Student: How can an antibody grip a nucleotidyltransferase site where charged helices run beside an aromatic loop? It has to cover greasy side chains without stranding charges.

The target is MKEDSVYLNHILDSIKNVFSDTKNFTLEKFLGNRQVKDAVTRNVEIIGEAVKRLSKETQQDYSDVPWQKIARTRDMLIHHYFDVDDQQLWKIVEDDLPKLKVSIEKILNKNI

The starting antibody is VH: QVQLVQSGAEVKKPGSSVKVSCKASGGTYDYDVASWVRQAPGQGLEWMGGILADYGLTNYAQKFQGRVTITADESTSTAYMELSSLRSEDTAVYYCARSSVDGDLFVFAYWGRGTLVTVSS VL: DIQMTQSPSTLSASVGDRVTITCRASEGVDDYLAWYQQKPGKAPKLLIYKASNLQSGVPSRFSGSRSGTEFTLTISSLQPDDFATYYCQQTYKSPITFGGGTKVEIK

Here is the predicted structure of the unmutated complex.
């Protein structure tokens, strides 16, 4: 419980880092910027690791969050099991991370 | 309880191809890797490759690169493995396998019963 | 490729014995190692994941441990149901590789 808050805040901070690094980016600009791609990749890895450390109770209580997809994305990036292309990484930034941010904020606020 | 149901045994001639199916039922397979592992008679387990269907990503063991194709149909929750240019040494039981929600991508908590493929003249 | 060397290839033991099977990785795999049990004519069954975590529904007489690149599966008190072949598997990097197996025979 107490440790879950630490990991939830790590997720939130890493999402904020990605949004800061990709501010005003398009897909075309992202594809052309190796430093931003590397920073996004690293933050997505951090998010997935933090998800793996969340308690089963929290994951079950908020089962509408795709915890397994998030953890799988980290495994995919760290071990290079698959050739993840930059367009898929951009979809994570554009589509998945905003939804995750909202969900994490709800979890943190609900436990006031 | 996830169940993996594989297509039936096949007898093939050298030089032909085989396509084995693996249908998942009784759970969700979102964001899981569907893998194929084979076992020749009296031998150990050999990973052939896998697919992460949500991303359309495949990875093949180099030994099978160019002969194996792994696909998935998410609408039917079915994975497929096709092995071409069959040889007698491809005679084996072919298993489909999937990871658990709490495991790593290649920690196989769920296995099909296996499909015997016999390659003979 | 990461080679997984299992020993022994075969062992004979009596019911009640403590059984130890070892698996050595040719390079570092962190804790990314799993153990499987396979009976004749059946698919493998997951016993242990992440080196030491017991899979749900697996009896507590099974345990796993790690020392560097050497991994151990222990059966604290062998039961008749434990007659099988056991495989280790590294999940650290592609290609995913298995050990050669250890056949446990009841004396």
């Amino acid at each position: 419980m107490k440790e879950d808050s630490v990991y939830l805040n790590h997720i939130l901070d890493s999402i904020k880092n990605v949004f800061s690094d990709t501010k005003n980016f398009t897909l075309e600009k992202f594809l052309g910027n190796r430093q931003v791609k590397d920073a996004v990749t690293r933050n997505v890895e951090i998010i997935g690791e933090a998800v793996k450390r969340l308690s089963k109770e929290t994951q079950q209580d908020y089962s509408d969050v795709p915890w397994q997809k998030i953890a799988r994305t980290r495994d995919m990036l760290i071990h290079h099991y698959f050739d993840v292309d930059d367009q898929q990484l951009w979809k994570i930034v554009e589509d998945d991370l905003p939804k995750l941010k909202v969900s994490i904020e709800k979890i943190l606020n609900k436990n006031i | 309880q996830v169940q993996l149901v594989q297509s039936g045994a096949e007898v093939k001639k050298p030089g032909s191809s085989v396509k084995v199916s693996c249908k998942a039922s009784g759970g969700t397979y979102d964001y899981d890797v569907a893998s194929w592992v084979r076992q020749a008679p009296g031998q150990g387990l050999e990973w052939m490759g896998g697919i992460l269907a949500d991303y359309g990503l495949t990875n093949y063991a180099q030994k099978f690169q160019g002969r194996v194709t792994i696909t998935a149909d998410e609408s039917t929750s079915t994975a497929y493995m096709e092995l071409s240019s069959l040889r007698s040494e491809d005679t084996a039981v072919y298993y489909c396998a999937r990871s658990s929600v709490d495991g790593d991508l290649f920690v196989f908590a769920y296995w099909g019963r296996g499909t015997l493929v016999t390659v003979s003249s | 490729d990461i080679q997984m060397t299992q020993s022994p290839s075969t062992l004979s033991a009596s019911v009640g014995d403590r059984v130890t099977i070892t698996c050595r990785a040719s390079e570092g795999v962190d804790d990314y190692l799993a153990w499987y049990q396979q009976k004749p004519g059946k698919a493998p069954k997951l016993l242990i994941y992440k080196a030491s975590n017991l899979q749900s529904g697996v009896p507590s007489r099974f345990s796993g441990s790690r020392s560097g690149t050497e991994f151990t599966l222990t059966i604290s008190s062998l039961q008749p149901d434990d007659f099988a072949t056991y495989y280790c598997q590294q999940t650290y990097k592609s290609p995913i590789t298995f050990g050669g197996g250890t056949k446990v025979e009841i004396k």

Tutor: Every structure and binding effect here is computed by a model, not measured. Numbering runs sequentially along each chain. Antibody residues are marked heavy or light; unmarked ones are the target's.

Student: The first step combines heavy L52V, L105Q and F106V. Heavy Leu52 rests on Met76 and Phe82, heavy Leu105 on Arg72, Asp75, Met76 and Tyr81, and heavy Phe106 on Tyr81 and Phe82.

Tutor: Computed binding goes down, and no reliable pose emerges. Smaller or more polar side chains probably cover this hydrophobic patch poorly.

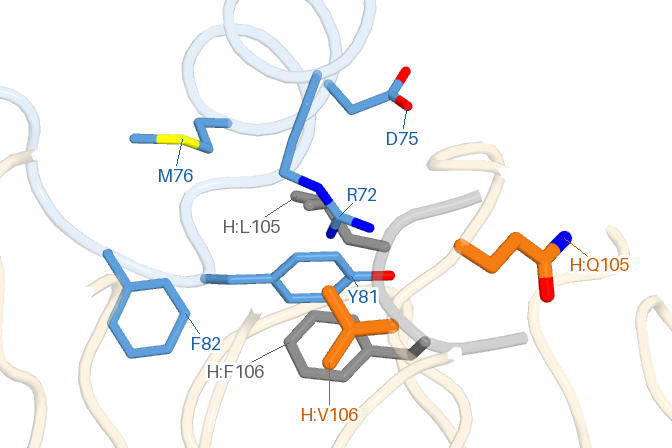
Heavy L105Q and F106V near Met76, Tyr81 and Phe82, with old side chains gray, new ones orange and target residues blue. In every panel, a dashed line is a polar contact in that particular model; only those that persist from model to model count as bonds in the text.

Student: What about light S94K and I96W? Light Ser94 grazes Tyr81, while light Ile96 has no consistent contact.

Tutor: The pair is predicted to be damaging. The pose is uncertain, so crowding by the larger residues is only a guess.

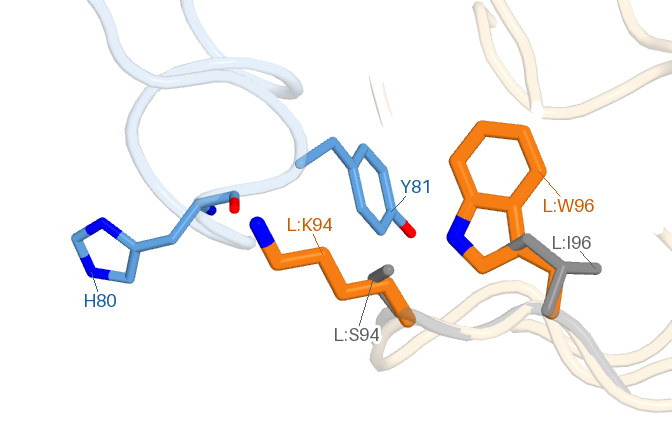
Light S94K and I96W near His80 and Tyr81, overlaid on the earlier pose.

Student: Now heavy Y31E and Y55L, with light T91Y. Heavy Tyr31 touches Lys69 and Arg72. Heavy Tyr55 lies against Met76 and hydrogen-bonds to Thr73 and Gln88, and light Thr91 makes a backbone hydrogen bond with Tyr81.

Tutor: They are predicted to be tolerated. Light Tyr91 keeps its bond, but heavy Glu31 loses contact, heavy Leu55 only brushes Met76 and Gln88, and heavy Ser99 releases Arg72. The contacts don't explain why this costs so little.

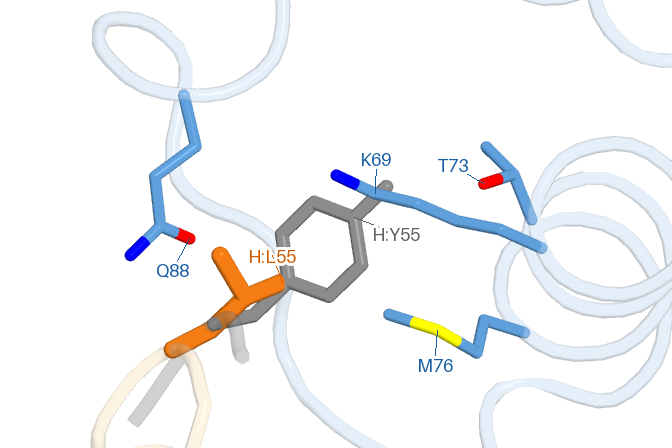
Heavy Y55L beside Thr73, Met76 and Gln88.

Student: And light S94V alone, where serine skims Tyr81?

Tutor: Computed binding holds level. Valine settles against the ring, apparently adding too little to matter, so the starting antibody remains the working design.

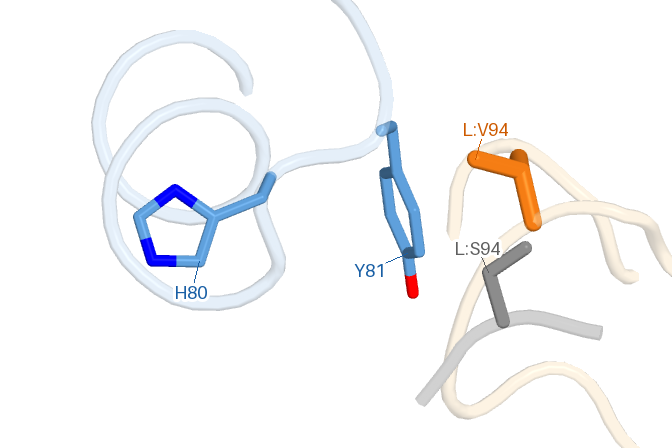
Light S94V beside His80 and Tyr81.

Student: Take heavy L57R and L105N. Heavy Leu57 contacts Phe82 and Val84; heavy Leu105 spans Arg72, Asp75, Met76 and Tyr81.

Tutor: This comes out behind in the prediction, without a dependable pose. Both edits put polar groups against greasy surface, a plausible cost.

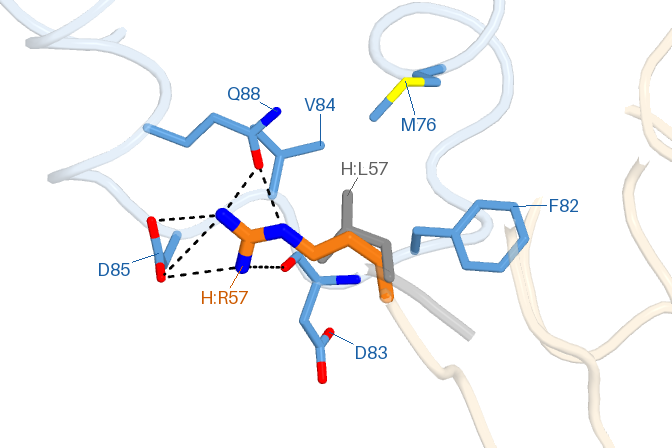
Heavy L57R near Phe82 and Val84.

Student: What of heavy Y31D with light Y92V and I96V? Heavy Tyr31 meets Lys69 and Arg72, and light Ile96 nothing steadily. Light Tyr92 leans on His79, with backbone hydrogen bonds to His79 and Tyr81.

Tutor: They are predicted to diminish binding. The model cannot place the antibody with confidence, leaving the cause unclear.

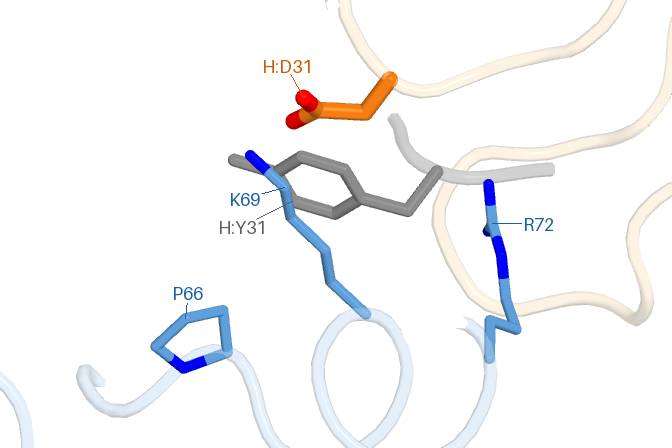
Heavy Y31D near Lys69 and Arg72.

Student: Heavy D104S comes with light Y32H. Heavy Asp104 forms a salt bridge with Lys52 but sits near the like-charged Asp75; light Tyr32 touches His79.

Tutor: Computed binding hardly moves. Light His32 still meets His79, heavy Ser104 grazes Asp75, and several heavy-chain hydrogen bonds to Arg72 vanish. Relief from repulsion may offset those bonds and the lost bridge.

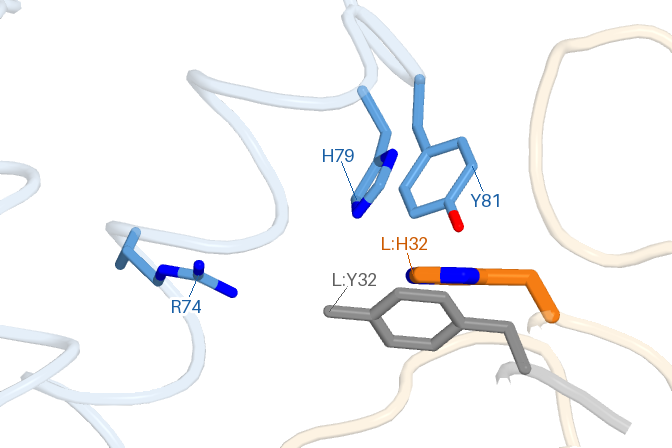
Light Y32H near His79 and Tyr81.

Student: How about heavy G50R and L52V with light Y92F? Heavy Gly50 just reaches Phe82, heavy Leu52 covers Met76 and Phe82, and light Tyr92 engages His79 and Tyr81.

Tutor: Down goes computed binding, with no trustworthy pose. Arginine may not fit where glycine sits, and valine may leave a gap, but neither is tested alone.

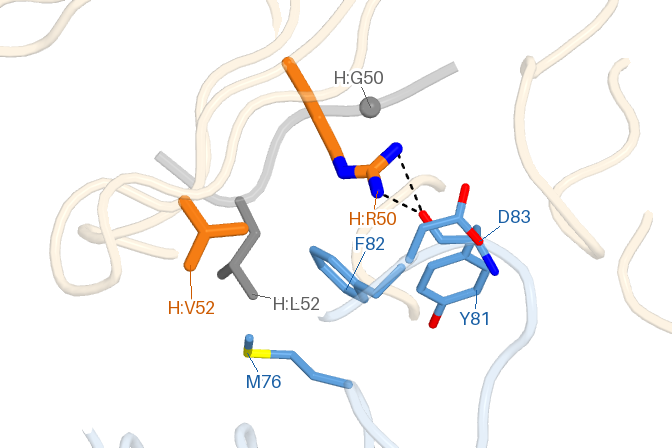
Heavy G50R and L52V near Met76 and Phe82.

Student: Consider heavy V101S and light Y92S. Heavy Val101 brushes Gln68 and Arg72, and light Tyr92 bonds to His79 and Tyr81.

Tutor: The prediction is essentially unchanged. Each serine only skims the same neighbours, suggesting that neither original side chain is indispensable. The working design is still the starting one.

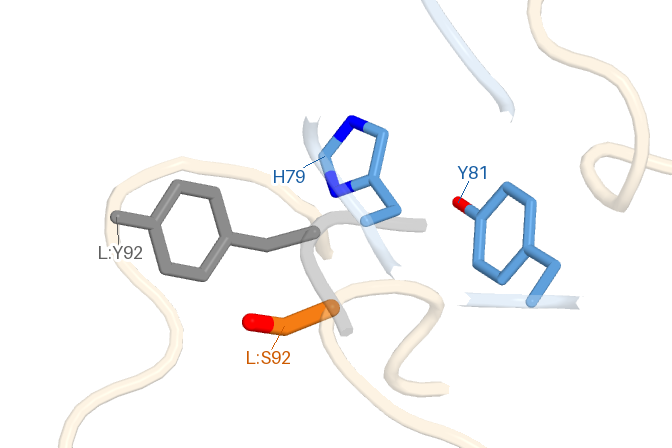
Light Y92S beside His79 and Tyr81.

Student: Next, heavy S99D and light Y32F. Heavy Ser99 hydrogen-bonds to Arg72, and light Tyr32 rests on His79.

Tutor: Computed binding goes up, and both edits enter the working design. Heavy Asp99 forms a salt bridge with Arg72, while light Phe32 keeps the His79 contact. Heavy Val101 now presses on Arg72 and heavy Asp104 bonds to His79, though heavy Gly103 loses its bond to Arg72. Charge pairing is a likely contributor, but the edits aren't separated.

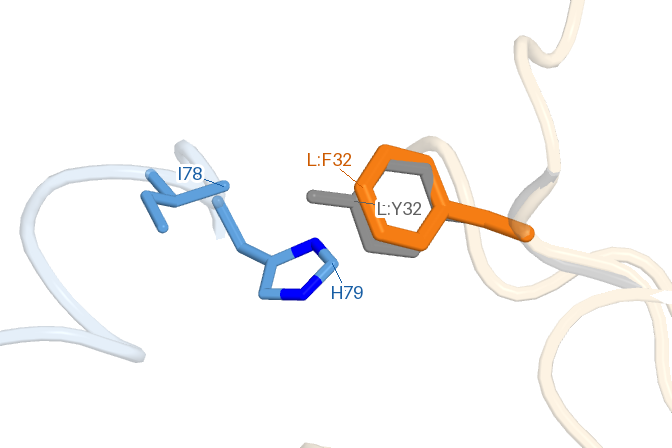
Light Y32F beside Ile78 and His79, with the earlier antibody overlaid on the new pose.

Student: What does heavy L52F do, where leucine lies on Met76 and Phe82?

Tutor: It is predicted to boost binding, and it stays. Phenylalanine keeps both partners, probably filling the space between methionine and aromatic ring more fully. Nearby, heavy Asp54 pairs with Lys69 and heavy Tyr55 reaches Ile92. Heavy Val101, Asp102 and Asp104 give up links to Arg72, Lys56 and His79 respectively.

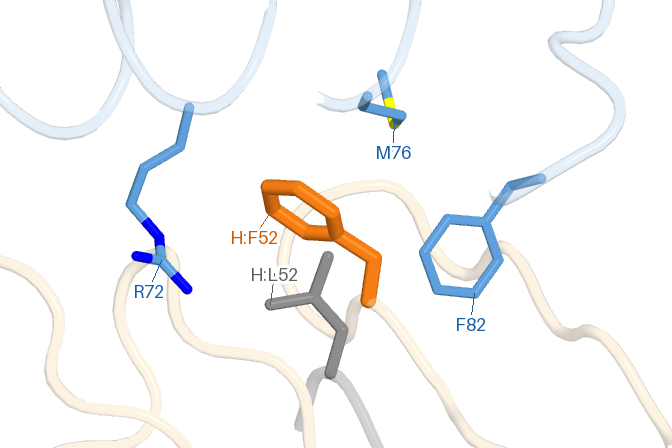
Heavy L52F among Arg72, Met76 and Phe82.

Student: And heavy G50W with T58F? Both old residues make only glancing contact with Phe82.

Tutor: This falls far behind in the prediction, and no clear pose survives. As with arginine at heavy position 50, I suspect a lack of room, though heavy T58F could also be responsible.

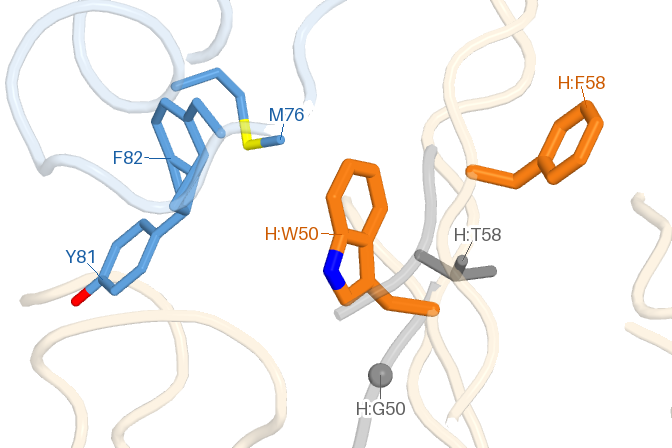
Heavy G50W and T58F near Tyr81 and Phe82.

Student: Then heavy D32E with light T91Y and S94V. Heavy Asp32 by now only grazes Arg72. Light Thr91 has its backbone bond to Tyr81, which light Ser94 skims.

Tutor: The set is predicted to be advantageous and joins the working design. Light Val94 nestles against Tyr81, light Tyr91 keeps the bond, and heavy Glu32 stays peripheral, while heavy Leu105 slips off Asp75. Fuller cover of Tyr81 may help, but light S94V alone was neutral earlier, so no single edit earns the credit.

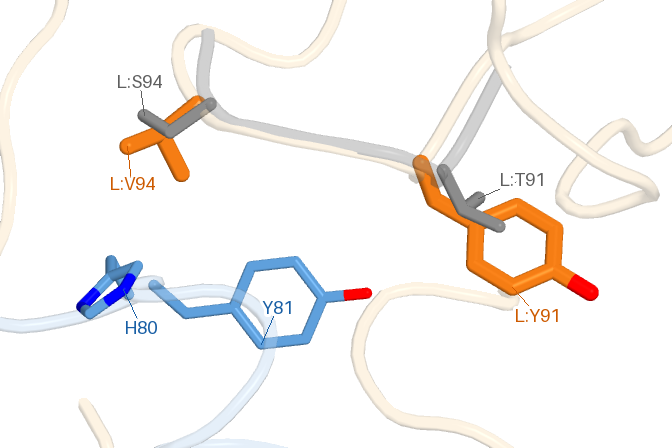
Light T91Y and S94V beside His80 and Tyr81.

Student: What about heavy F52Y and D104A? Heavy Phe52 sits on Met76 and Phe82, and heavy Asp104 is close to Asp75.

Tutor: Computed binding goes down, so both are dropped. Heavy Tyr52 keeps the same partners, heavy Ala104 brushes Arg72, and heavy Leu105 regains Asp75. The contacts don't explain the loss; burying a hydroxyl in a greasy spot is one possibility.

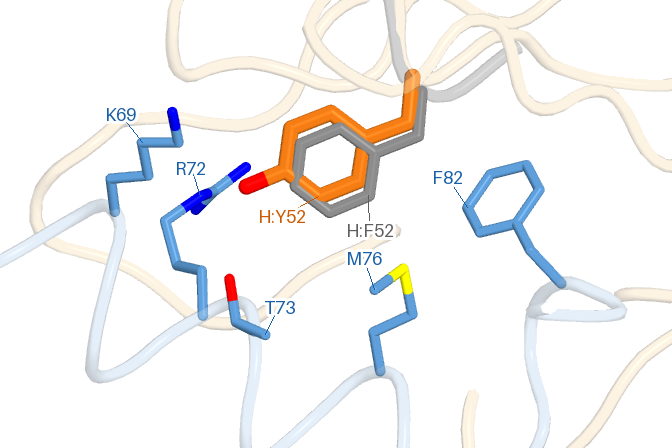
Heavy F52Y near Thr73, Met76 and Phe82.

Student: And heavy D104G with light Y92L? Heavy Asp104 still neighbours Asp75, and light Tyr92 lies on His79 with a backbone bond to it.

Tutor: They come out ahead in the prediction and are kept. Light Leu92 retains the backbone bond, and heavy Gly104 just touches Lys52 and Asp75. Heavy Phe52 and Asp99 close onto Arg72, although heavy Arg98 brings a like charge near it and a few other contacts fade. Removing the acid may help, but the serine and alanine variants gave no gain, so glycine's flexibility or the light-chain edit may matter too.

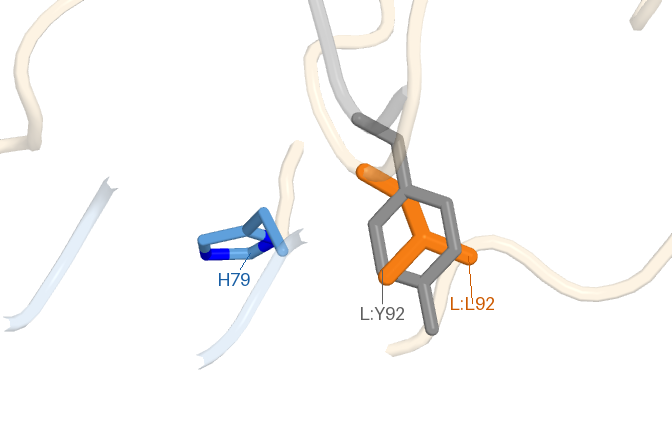
Light Y92L beside His79.

Student: Which design is best overall?

Tutor: This one, predicted to bind far better than the start, with a confidently modelled interface. It carries heavy D32E, L52F, S99D and D104G, and light Y32F, T91Y, Y92L and S94V.

Its sequence is VH: QVQLVQSGAEVKKPGSSVKVSCKASGGTYDYEVASWVRQAPGQGLEWMGGIFADYGLTNYAQKFQGRVTITADESTSTAYMELSSLRSEDTAVYYCARDSVDGGLFVFAYWGRGTLVTVSS VL: DIQMTQSPSTLSASVGDRVTITCRASEGVDDFLAWYQQKPGKAPKLLIYKASNLQSGVPSRFSGSRSGTEFTLTISSLQPDDFATYYCQQYLKVPITFGGGTKVEIK

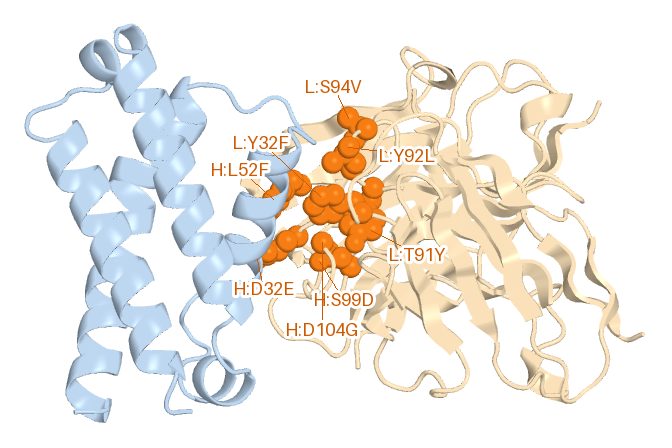
The final complex, with the target pale blue, the antibody pale orange and changed side chains as orange spheres.

Student: So what does this target want?

Tutor: The predictions favor a hydrophobic core over Met76, Tyr81 and Phe82, built from heavy Phe52, Leu57, Leu105 and Phe106. Phenylalanine at heavy 52 has the clearest support, since that edit stands alone.

Around the core, they favor acids facing the target's bases: heavy Asp99 with Arg72, heavy Asp54 with Lys69 and heavy Asp102 with Lys56. Heavy Tyr55 and Asn59 add hydrogen bonds to Thr73 and the Tyr81 backbone. The light chain holds His79 and Tyr81 through backbone bonds at positions 91 and 92, where several side chains are tolerated, and through nonpolar contacts from light Phe32 and Val94.

With less certainty, because the edits come in groups, they disfavor smaller or polar residues in the core, bulk at heavy 50, and an acid at heavy 104 beside Asp75.